User: The target is a VOC domain-containing protein from the PVC group.

Target sequence: MNVERVKYVIWANDMDRALNFYETVFDGEIAKRSEVISEVVVAGATIGIHGGGEGSVTWTGMTFQVADVVQGASEVKAAGGTLTREPQEEDGEPPHLAMCRDPEGNEFMLTRKRS

Starting antibody Fv, numbered sequentially along each chain: VH: QVQLQQSGGGSVKPGGSLKLSCSASGFSLTFGFVSWVRQTPEKRLEWVASMFSKDNTKYPDTVKGRFTISRDTVKNIVYLQMSSLRSEDTAMYYCVRLKRIGFYWGQGTTVTVSS VL: DVLLTQTPLSLPVSLGEQASISCRSSQSLEDDDDYTYQEWYLQKPGQSPKLLIYKVSNRASGVPDRFSGSGSGTDFTLKISRVEAEDLGIYYCFQPLDVVLTFGGGTKLEIK

Structure prediction before any mutation:
Amino acid sequence: MNVERVKYVIWANDMDRALNFYETVFDGEIAKRSEVISEVVVAGATIGIHGGGEGSVTWTGMTFQVADVVQGASEVKAAGGTLTREPQEEDGEPPHLAMCRDPEGNEFMLTRKRS
Amino acid sequence: QVQLQQSGGGSVKPGGSLKLSCSASGFSLTFGFVSWVRQTPEKRLEWVASMFSKDNTKYPDTVKGRFTISRDTVKNIVYLQMSSLRSEDTAMYYCVRLKRIGFYWGQGTTVTVSS
Amino acid sequence: DVLLTQTPLSLPVSLGEQASISCRSSQSLEDDDDYTYQEWYLQKPGQSPKLLIYKVSNRASGVPDRFSGSGSGTDFTLKISRVEAEDLGIYYCFQPLDVVLTFGGGTKLEIK
Repeated sequence: MNVERVKYVIWANDMDRALNFYETVFDGEIAKRSEVISEVVVAGATIGIHGGGEGSVTWTGMTFQVADVVQGASEVKAAGGTLTREPQEEDGEPPHLAMCRDPEGNEFMLTRKRS
Repeated sequence: QVQLQQSGGGSVKPGGSLKLSCSASGFSLTFGFVSWVRQTPEKRLEWVASMFSKDNTKYPDTVKGRFTISRDTVKNIVYLQMSSLRSEDTAMYYCVRLKRIGFYWGQGTTVTVSS
Repeated sequence: DVLLTQTPLSLPVSLGEQASISCRSSQSLEDDDDYTYQEWYLQKPGQSPKLLIYKVSNRASGVPDRFSGSGSGTDFTLKISRVEAEDLGIYYCFQPLDVVLTFGGGTKLEIK
């Protein structure tokens, strides 16, 4: 099998709300906009967003590595997302993980590079 | 199985008005992509209205200005307000809502416009 | 505006025969991400239309494997390998992109 492209597909109940979230939080570039299937590019990766979501909580496996997990978690909340695990310091190190949910019910992680 | 319940059809004279309703239990119609489709006596399926993100709407020229799609977020109901009805508007009207695979379809509501 | 042209409009068959229905789109239904949003619906008498095939060739849940969809770009085909009595009804080609729902003219499958 010759693989020519890989992308992640997540679900949206409200397409504009979903696109606004990934554009605002992750500086995503909207490569395609449609009520049935849209695409946003974040750091060279393509996230497909399919309409017809019903708000079900779904673990996507997406992990966004960022410089500052506390700042990222704050931006997720400000954009209408929620945290399912708050960033926590350990042993004087900055937090390395936050577990998040976008407004559509898709769950993902924020991480940072460990020292 | 049908998850959308429709009401409000009937017979009316040309120039009259009707308001169709489409409701759901167990999921929301206040978000997502919802449309009205009609089936003529000749069995053609014709799109007549869409409502999508941020309550944006779109209509074909054949009904624009005469038909209005709307939704009541409290009652979880989508409406089709039809005015200035013509004999060619006689059809079975279906509400449809985008889902992960295909659409949910209502059971249909008959509208008859005749002298 | 997308226009879907189905042929034939009426398709008489004997039980057990193969049936083939064609749909031609005025514009390509392919998009850049490898998806082609073309669907087939079956409407049996007295019922709402029901999804048969989605994304050209994928059978919806509960659809027998005697139904197959194929095609690309502007040309699509639905085949029924051995027609059974429960297959009778009207078949519609459909595309849902761009908030405009477009249907083909329908093909009535009926017994000779």

Expert: All structures and effects on binding here are model predictions, with no measurement behind them.

User: What happens with heavy Ser53→Phe and light Asp33→Tyr?

Expert: This variant is expected to be a weaker binder than the starting design, which remains the reference. The mutations put aromatic rings in place of small polar side chains in CDR-H2 and CDR-L1. Neither design can be placed reliably on the target, so contacts cannot explain the difference.

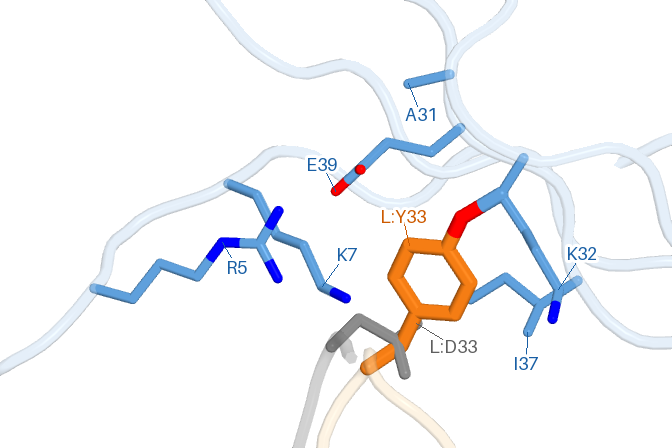
Light Asp33→Tyr near target Arg5, Lys7 and Lys32, with the old side chain in gray, the new one in orange and target residues in blue. Here and below, any dashes link polar atoms that lie close in one sampled model; the discussion ignores those that don't recur across predictions.

User: How about heavy Lys99→Arg with heavy Tyr104→Asn?

Expert: The pair is expected to give a weaker binder and is dropped. Within CDR-H3, it keeps the positive charge at position 99 and trades a ring for a short amide at 104. The binding geometry is uncertain before and after, leaving the cause open.

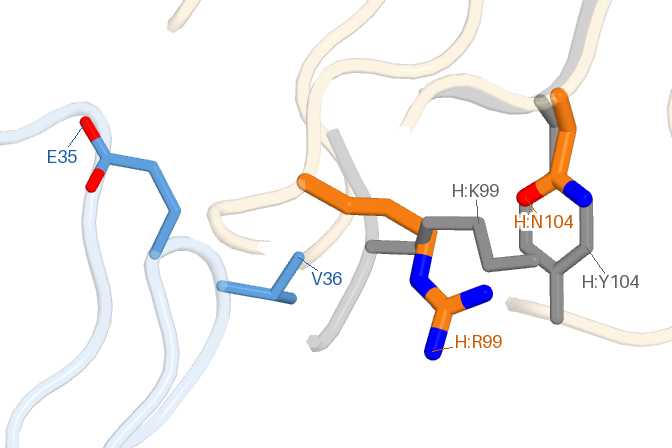
Heavy Lys99→Arg and Tyr104→Asn with target Glu35 and Val36, the old binder superimposed on the new pose.

User: And light Asp31→Glu with light Tyr37→His?

Expert: Here too a weaker binder is expected, so the start is still the reference. CDR-L1 receives a longer acid and a smaller, more polar ring, but there is no dependable complex in which to interpret them.

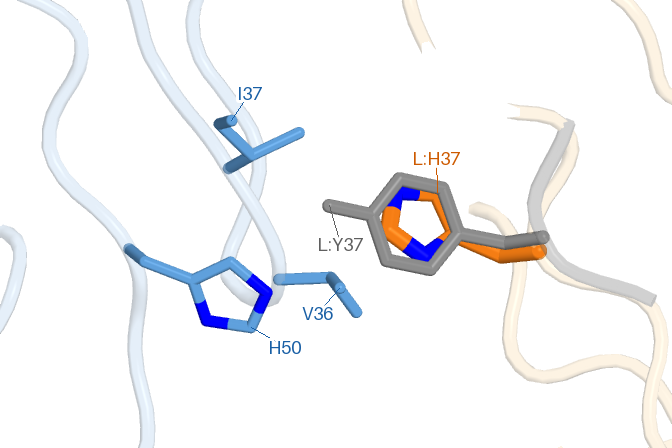
Light Tyr37→His beside target Val36, Ile37 and His50.

User: What do heavy Phe31→Gly and heavy Lys54→Gly do?

Expert: This variant is expected to be a much stronger binder and becomes the reference. The antibody now settles into a defined position, with heavy Gly31 in CDR-H1 grazing target Asn13 and Asp14, and heavy Gly54 in CDR-H2 just reaching target Asp16.

Such light contacts probably contribute little themselves. Removing the large side chains may let the loops approach the target, or glycine may permit a better backbone shape. The effects of the two mutations cannot be separated.

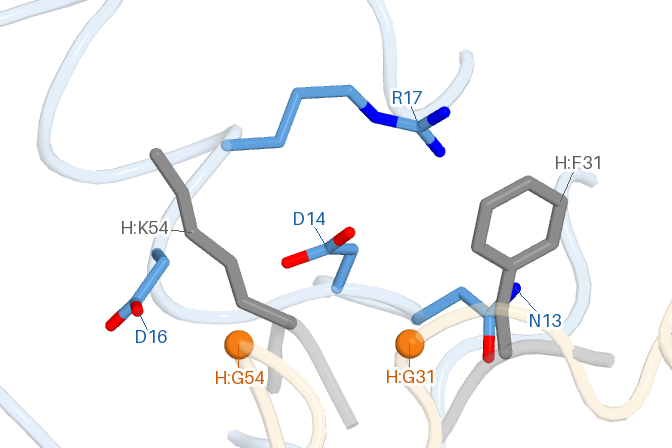
Heavy Phe31→Gly and Lys54→Gly alongside target Asn13, Asp14, Asp16 and Arg17.

User: What about light Asp31→Asn and light Tyr37→Trp?

Expert: It is expected to be a comparable binder, and the reference stands. In CDR-L1, the salt bridge from Asp31 to target Lys32 becomes a hydrogen bond from the neutral asparagine. Light Tyr37 rests against target Val36 and Ile37, whereas tryptophan rests against Val36 and His50. Each position keeps a related interaction, which may be why little changes.

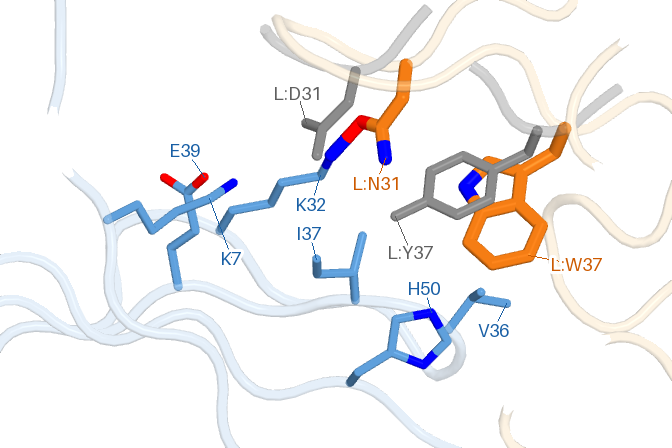
Light Tyr37→Trp and Asp31→Asn among target Lys32, Val36, Ile37 and His50.

User: Suppose heavy Phe52→Glu, Gly54→Asp and Tyr104→Arg are combined with light Val99→Asn.

Expert: A far weaker binder is expected, and none of these is kept. In the reference, heavy Phe52 and light Val99 lie against target Glu35, heavy Gly54 sits by target Asp16, and heavy Tyr104 both packs against and hydrogen-bonds to target Glu54. The variant has no reliable placement at all. New acids facing target Glu35 and Asp16 could cause repulsion, although any of the four mutations may be responsible.

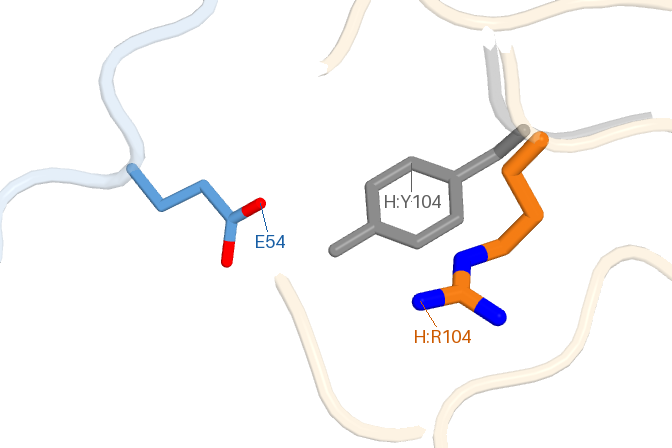
Heavy Tyr104→Arg near target Glu54, with the variant overlaid on the earlier design's pose.

User: How do heavy Gly31→Asn and heavy Phe52→Ala fare?

Expert: The variant is expected to be about as strong a binder as the reference, which stays. Heavy Asn31 brushes target Asn13 and Asp14 as glycine does, and also reaches Arg17. In CDR-H2, Ala52 still packs against target Glu35, suggesting that the ring is dispensable. Nearby, heavy Ser53 gains a hydrogen bond to the backbone of target Asp16, while the heavy Thr30 backbone loses its bond to target Asn13, perhaps an even trade.

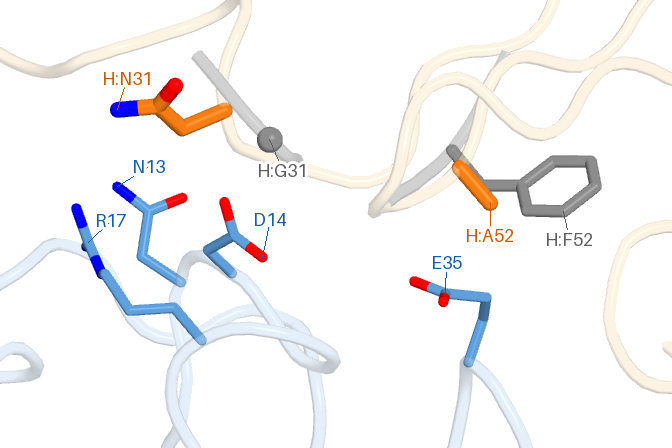
Heavy Gly31→Asn and Phe52→Ala with target Asn13, Asp14, Arg17 and Glu35.

User: What comes of heavy Ser28→Arg plus heavy Arg100→Ile?

Expert: That is expected to be a weaker binder, so it is set aside. Heavy position 28, in CDR-H1, only skims target Asn13 with either residue, and Ile100 in CDR-H3 lies against target Trp11 as arginine does. The hydrogen bond to target Asn13 moves from the backbone of heavy Thr30 to that of heavy Gly32, and heavy Ser53 loses its bond to target Asp16. That loss may matter, and arginine's flat, charged end may suit a tryptophan ring better, but neither mutation is tested alone.

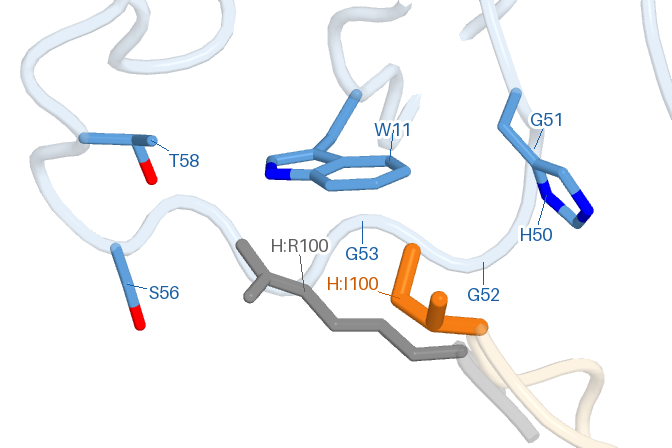
Heavy Arg100→Ile near target Trp11, His50 and Thr58.

User: And heavy Phe52→Ala paired with heavy Leu98→Pro?

Expert: A stronger binder is expected, and both mutations enter the reference. Heavy Ala52 maintains the packing against target Glu35. In CDR-H3, Leu98 presses on target Gly51 and Gly52, while proline only grazes Gly52.

The gains appear elsewhere, as hydrogen bonds from the heavy Ser28 backbone to target Asn13, from heavy Ser53 to the target Asp16 backbone, and from heavy Arg100 to target Thr58. The heavy Thr30 backbone gives up its bond to target Asn13. Proline may hold the loop in a useful shape, since Ala52 brings no net gain alongside heavy Asn31, but that comparison does not isolate it.

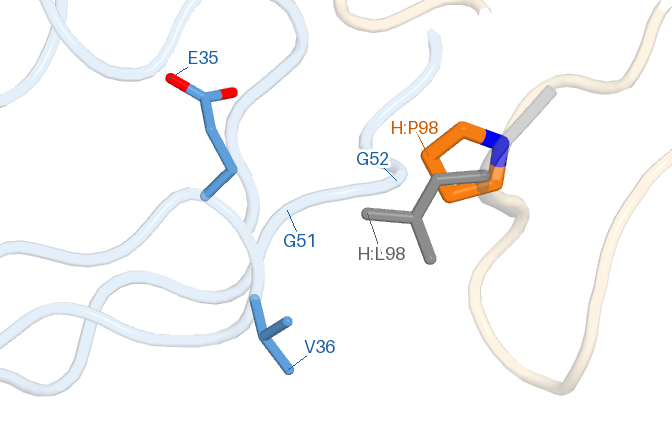
Heavy Leu98→Pro with target Glu35, Val36, Gly51 and Gly52.

User: What is the effect of heavy Ala52→Tyr and heavy Arg97→Gln?

Expert: The result is expected to be a weaker binder, leaving the reference unchanged. Arg97 in CDR-H3 hydrogen-bonds to target Asn13 and the backbone of Gly52 and Gly53, and it packs against Gly52. The shorter, neutral glutamine retains only a faint contact with Asn13, a plausible source of the decline.

Heavy Tyr52 still meets target Glu35 but may disturb its neighbor: heavy Ser53 stops packing against target Asp14 and Met15, though it gains a bond to the Met15 backbone. The heavy Ser28 bond to target Asn13 also disappears.

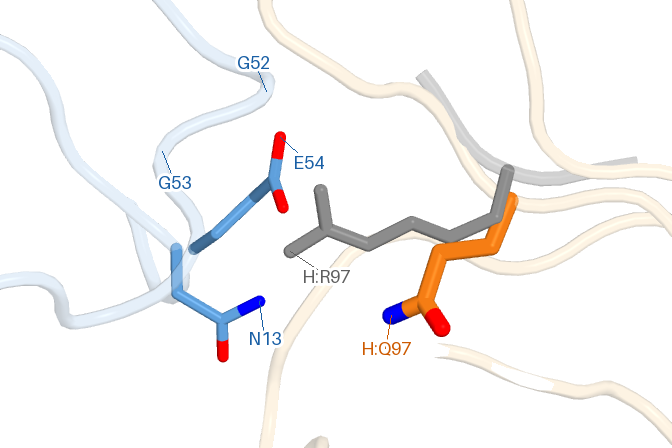
Heavy Arg97→Gln beside target Asn13, Gly52, Gly53 and Glu54.

User: Take heavy Phe33→Leu, Lys99→Gly and Ile101→Glu, together with light Tyr37→Phe.

Expert: This combination is expected to be a stronger binder, and all four mutations carry forward. The heavy positions have little direct involvement: residue 33 goes from skimming target Asn13 and Glu35 to Glu35 alone, residue 99 stays loosely by target Gly52 and Glu54, and residue 101 has no lasting contact either way.

Light Phe37 loses tyrosine's hydrogen bond to target His50 but still covers Val36, Ile37 and His50. Light Lys55 now bonds to that histidine, and light Tyr35 packs against target Ile37. Meanwhile, heavy Arg100 loses its bond to target Thr58, as does light Asp98 to the target Glu35 backbone. A closer light-chain fit on this largely nonpolar patch may help, but the contacts single out no mutation.

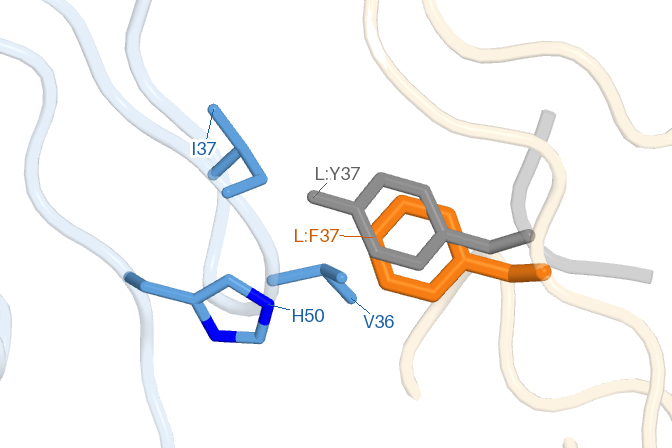
Light Tyr37→Phe next to target Val36, Ile37 and His50.

User: What about heavy Phe27→Ala, Pro98→Glu and Tyr104→Lys with light Asp98→Val?

Expert: It is expected to be a much weaker binder and is discarded. In the reference, heavy Phe27 and Tyr104 both lie against target Glu54, with the tyrosine also hydrogen-bonding to it. Heavy Pro98 now rests on target Gly52, and light Asp98 brushes target Val36. The variant's position on the target becomes uncertain. Stripping both rings from around Glu54 could explain this, as could replacing the rigid proline with an acid.

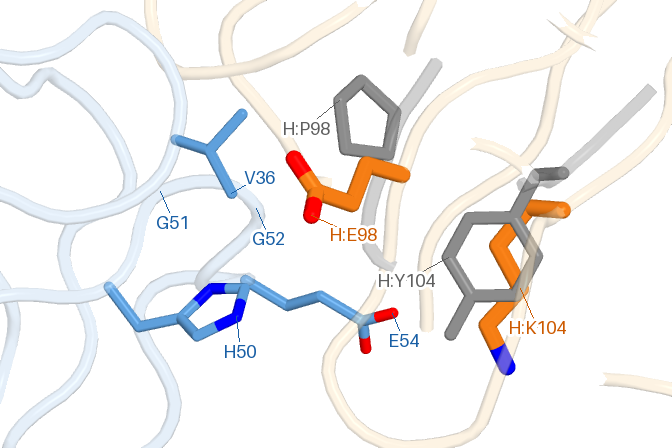
Heavy Pro98→Glu and Tyr104→Lys with target His50, Gly51, Gly52 and Glu54.

User: How does heavy Ser53→Glu with heavy Tyr104→Phe compare?

Expert: A far weaker binder is expected, so the reference holds. Heavy Ser53 fits closely against target Asp16 and hydrogen-bonds to its side chain and backbone, as well as to target Glu35. Glutamate would bring bulk and negative charge between those acids, which may be why no trustworthy pose remains. However, heavy Phe104 also lacks the hydroxyl for bonding to target Glu54, so the cause may be shared.

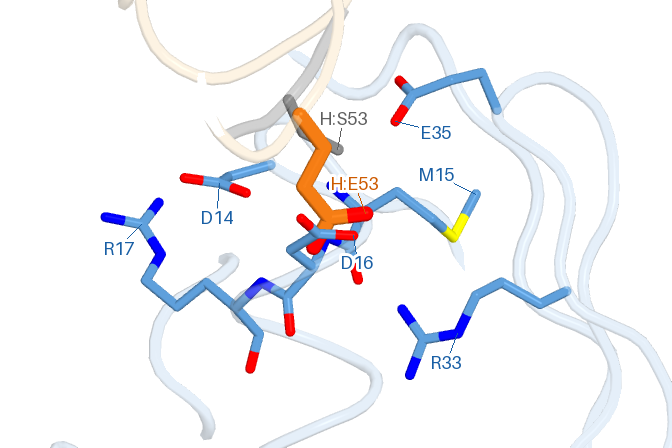
Heavy Ser53→Glu near target Asp14, Met15, Asp16 and Glu35, with the variant overlaid on the earlier design's pose.

User: What happens with light Asp33→Phe and light Pro96→Val?

Expert: This variant is expected to be a stronger binder and takes over as the reference. In CDR-L1, Asp33 has no steady partner, whereas phenylalanine packs against target Arg5 and Lys7, whose long, positively charged side chains can suit an aromatic face. In CDR-L3, valine turns a glancing contact with target Val36 into nonpolar packing.

Light Asp98 also regains its bond to the target Glu35 backbone. Together these gains seem to outweigh the loss of hydrogen bonds from heavy Ser53 to the target Asp16 side chain and from heavy Arg97 to target Asn13, and of heavy Tyr104's packing against target Glu54.

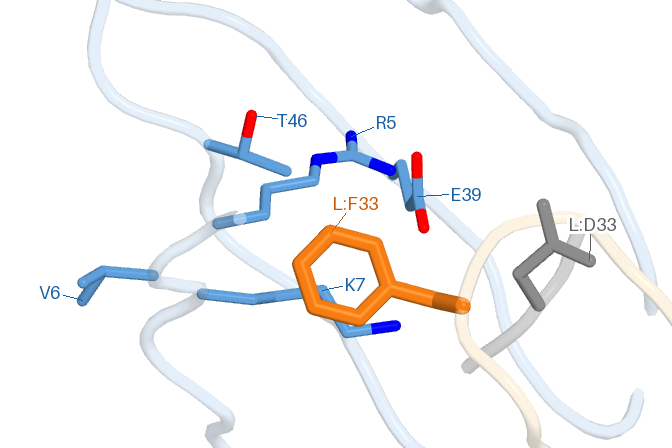
Light Asp33→Phe near target Arg5, Val6 and Lys7, the old binder superimposed on the new pose.

User: And heavy Asn56→Thr with light Val99→Thr?

Expert: It is expected to be a similar binder, and neither mutation is adopted. Heavy position 56, in CDR-H2, makes no persistent contact with either residue. In CDR-L3, threonine is close to valine in shape, which probably lets it keep the packing against target Glu35.

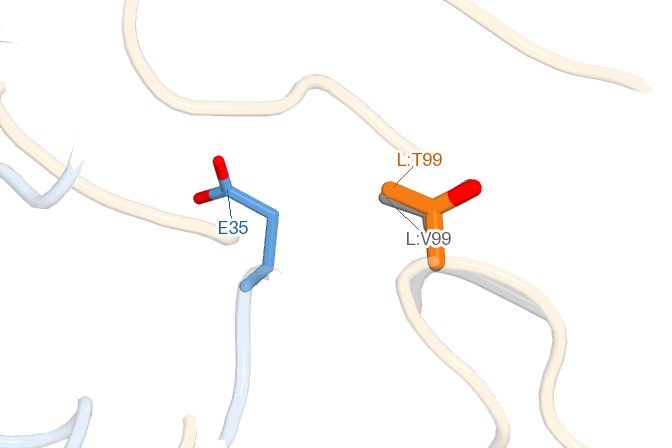
Light Val99→Thr beside target Glu35.

User: Which design is best overall?

Expert: The current reference, which is expected to be a much stronger binder than the start and has a confidently predicted interface. It carries heavy Phe31→Gly, Phe33→Leu, Phe52→Ala, Lys54→Gly, Leu98→Pro, Lys99→Gly and Ile101→Glu, plus light Asp33→Phe, Tyr37→Phe and Pro96→Val.

Its sequence: VH: QVQLQQSGGGSVKPGGSLKLSCSASGFSLTGGLVSWVRQTPEKRLEWVASMASGDNTKYPDTVKGRFTISRDTVKNIVYLQMSSLRSEDTAMYYCVRPGREGFYWGQGTTVTVSS VL: DVLLTQTPLSLPVSLGEQASISCRSSQSLEDDFDYTFQEWYLQKPGQSPKLLIYKVSNRASGVPDRFSGSGSGTDFTLKISRVEAEDLGIYYCFQVLDVVLTFGGGTKLEIK

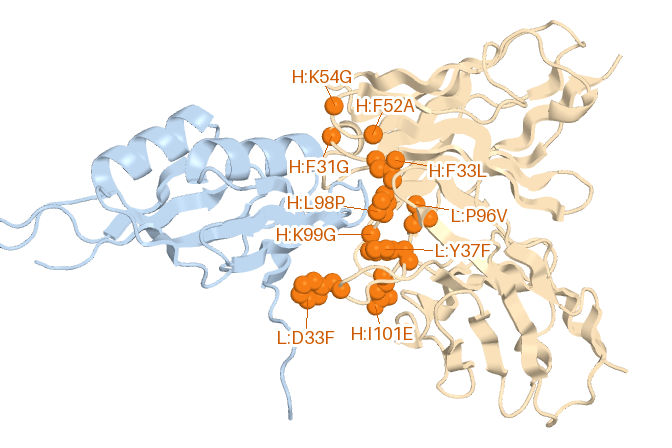
The whole final complex, with the target in pale blue, the binder in pale orange and side chains that differ from the start as orange spheres.

User: What does this target want from a binder?

Expert: The mutations come in groups, so preferences at single positions are inferences. On the heavy chain, the predictions favor small residues facing target Asn13 to Asp16 and Glu35: glycine at 31 and 54, with asparagine apparently tolerated at 31, and a hydrogen-bonding serine at 53. Heavy Leu33 and Ala52 suffice for packing against target Glu35. The predictions also favor keeping heavy Arg97 for the backbone of target Gly52 and Gly53, heavy Arg100 against target Trp11, and heavy Val2 and Phe27 against target Glu54.

On the light chain, they favor nonpolar packing, with Phe37 on target Val36, Ile37 and His50, Val96 on target Val36, and Phe33 on target Arg5 and Lys7. A ring at light 33 is no guarantee, since the early variant with tyrosine there is predicted to be weaker. Polar support comes from light Asp31 to target Lys32, light Lys55 to target His50, and light Asp98 to the backbone of target Glu35, a residue that valine or threonine at light 99 can also pack against.

The predictions argue against acids at heavy 52 to 54, which face an acidic surface, against large side chains at both heavy 31 and 54, and against giving up heavy Arg97 or Arg100. They also favor leaving heavy Tyr104 alone: although its contact fades in the final design, every variant that replaces it is expected to be a weaker binder.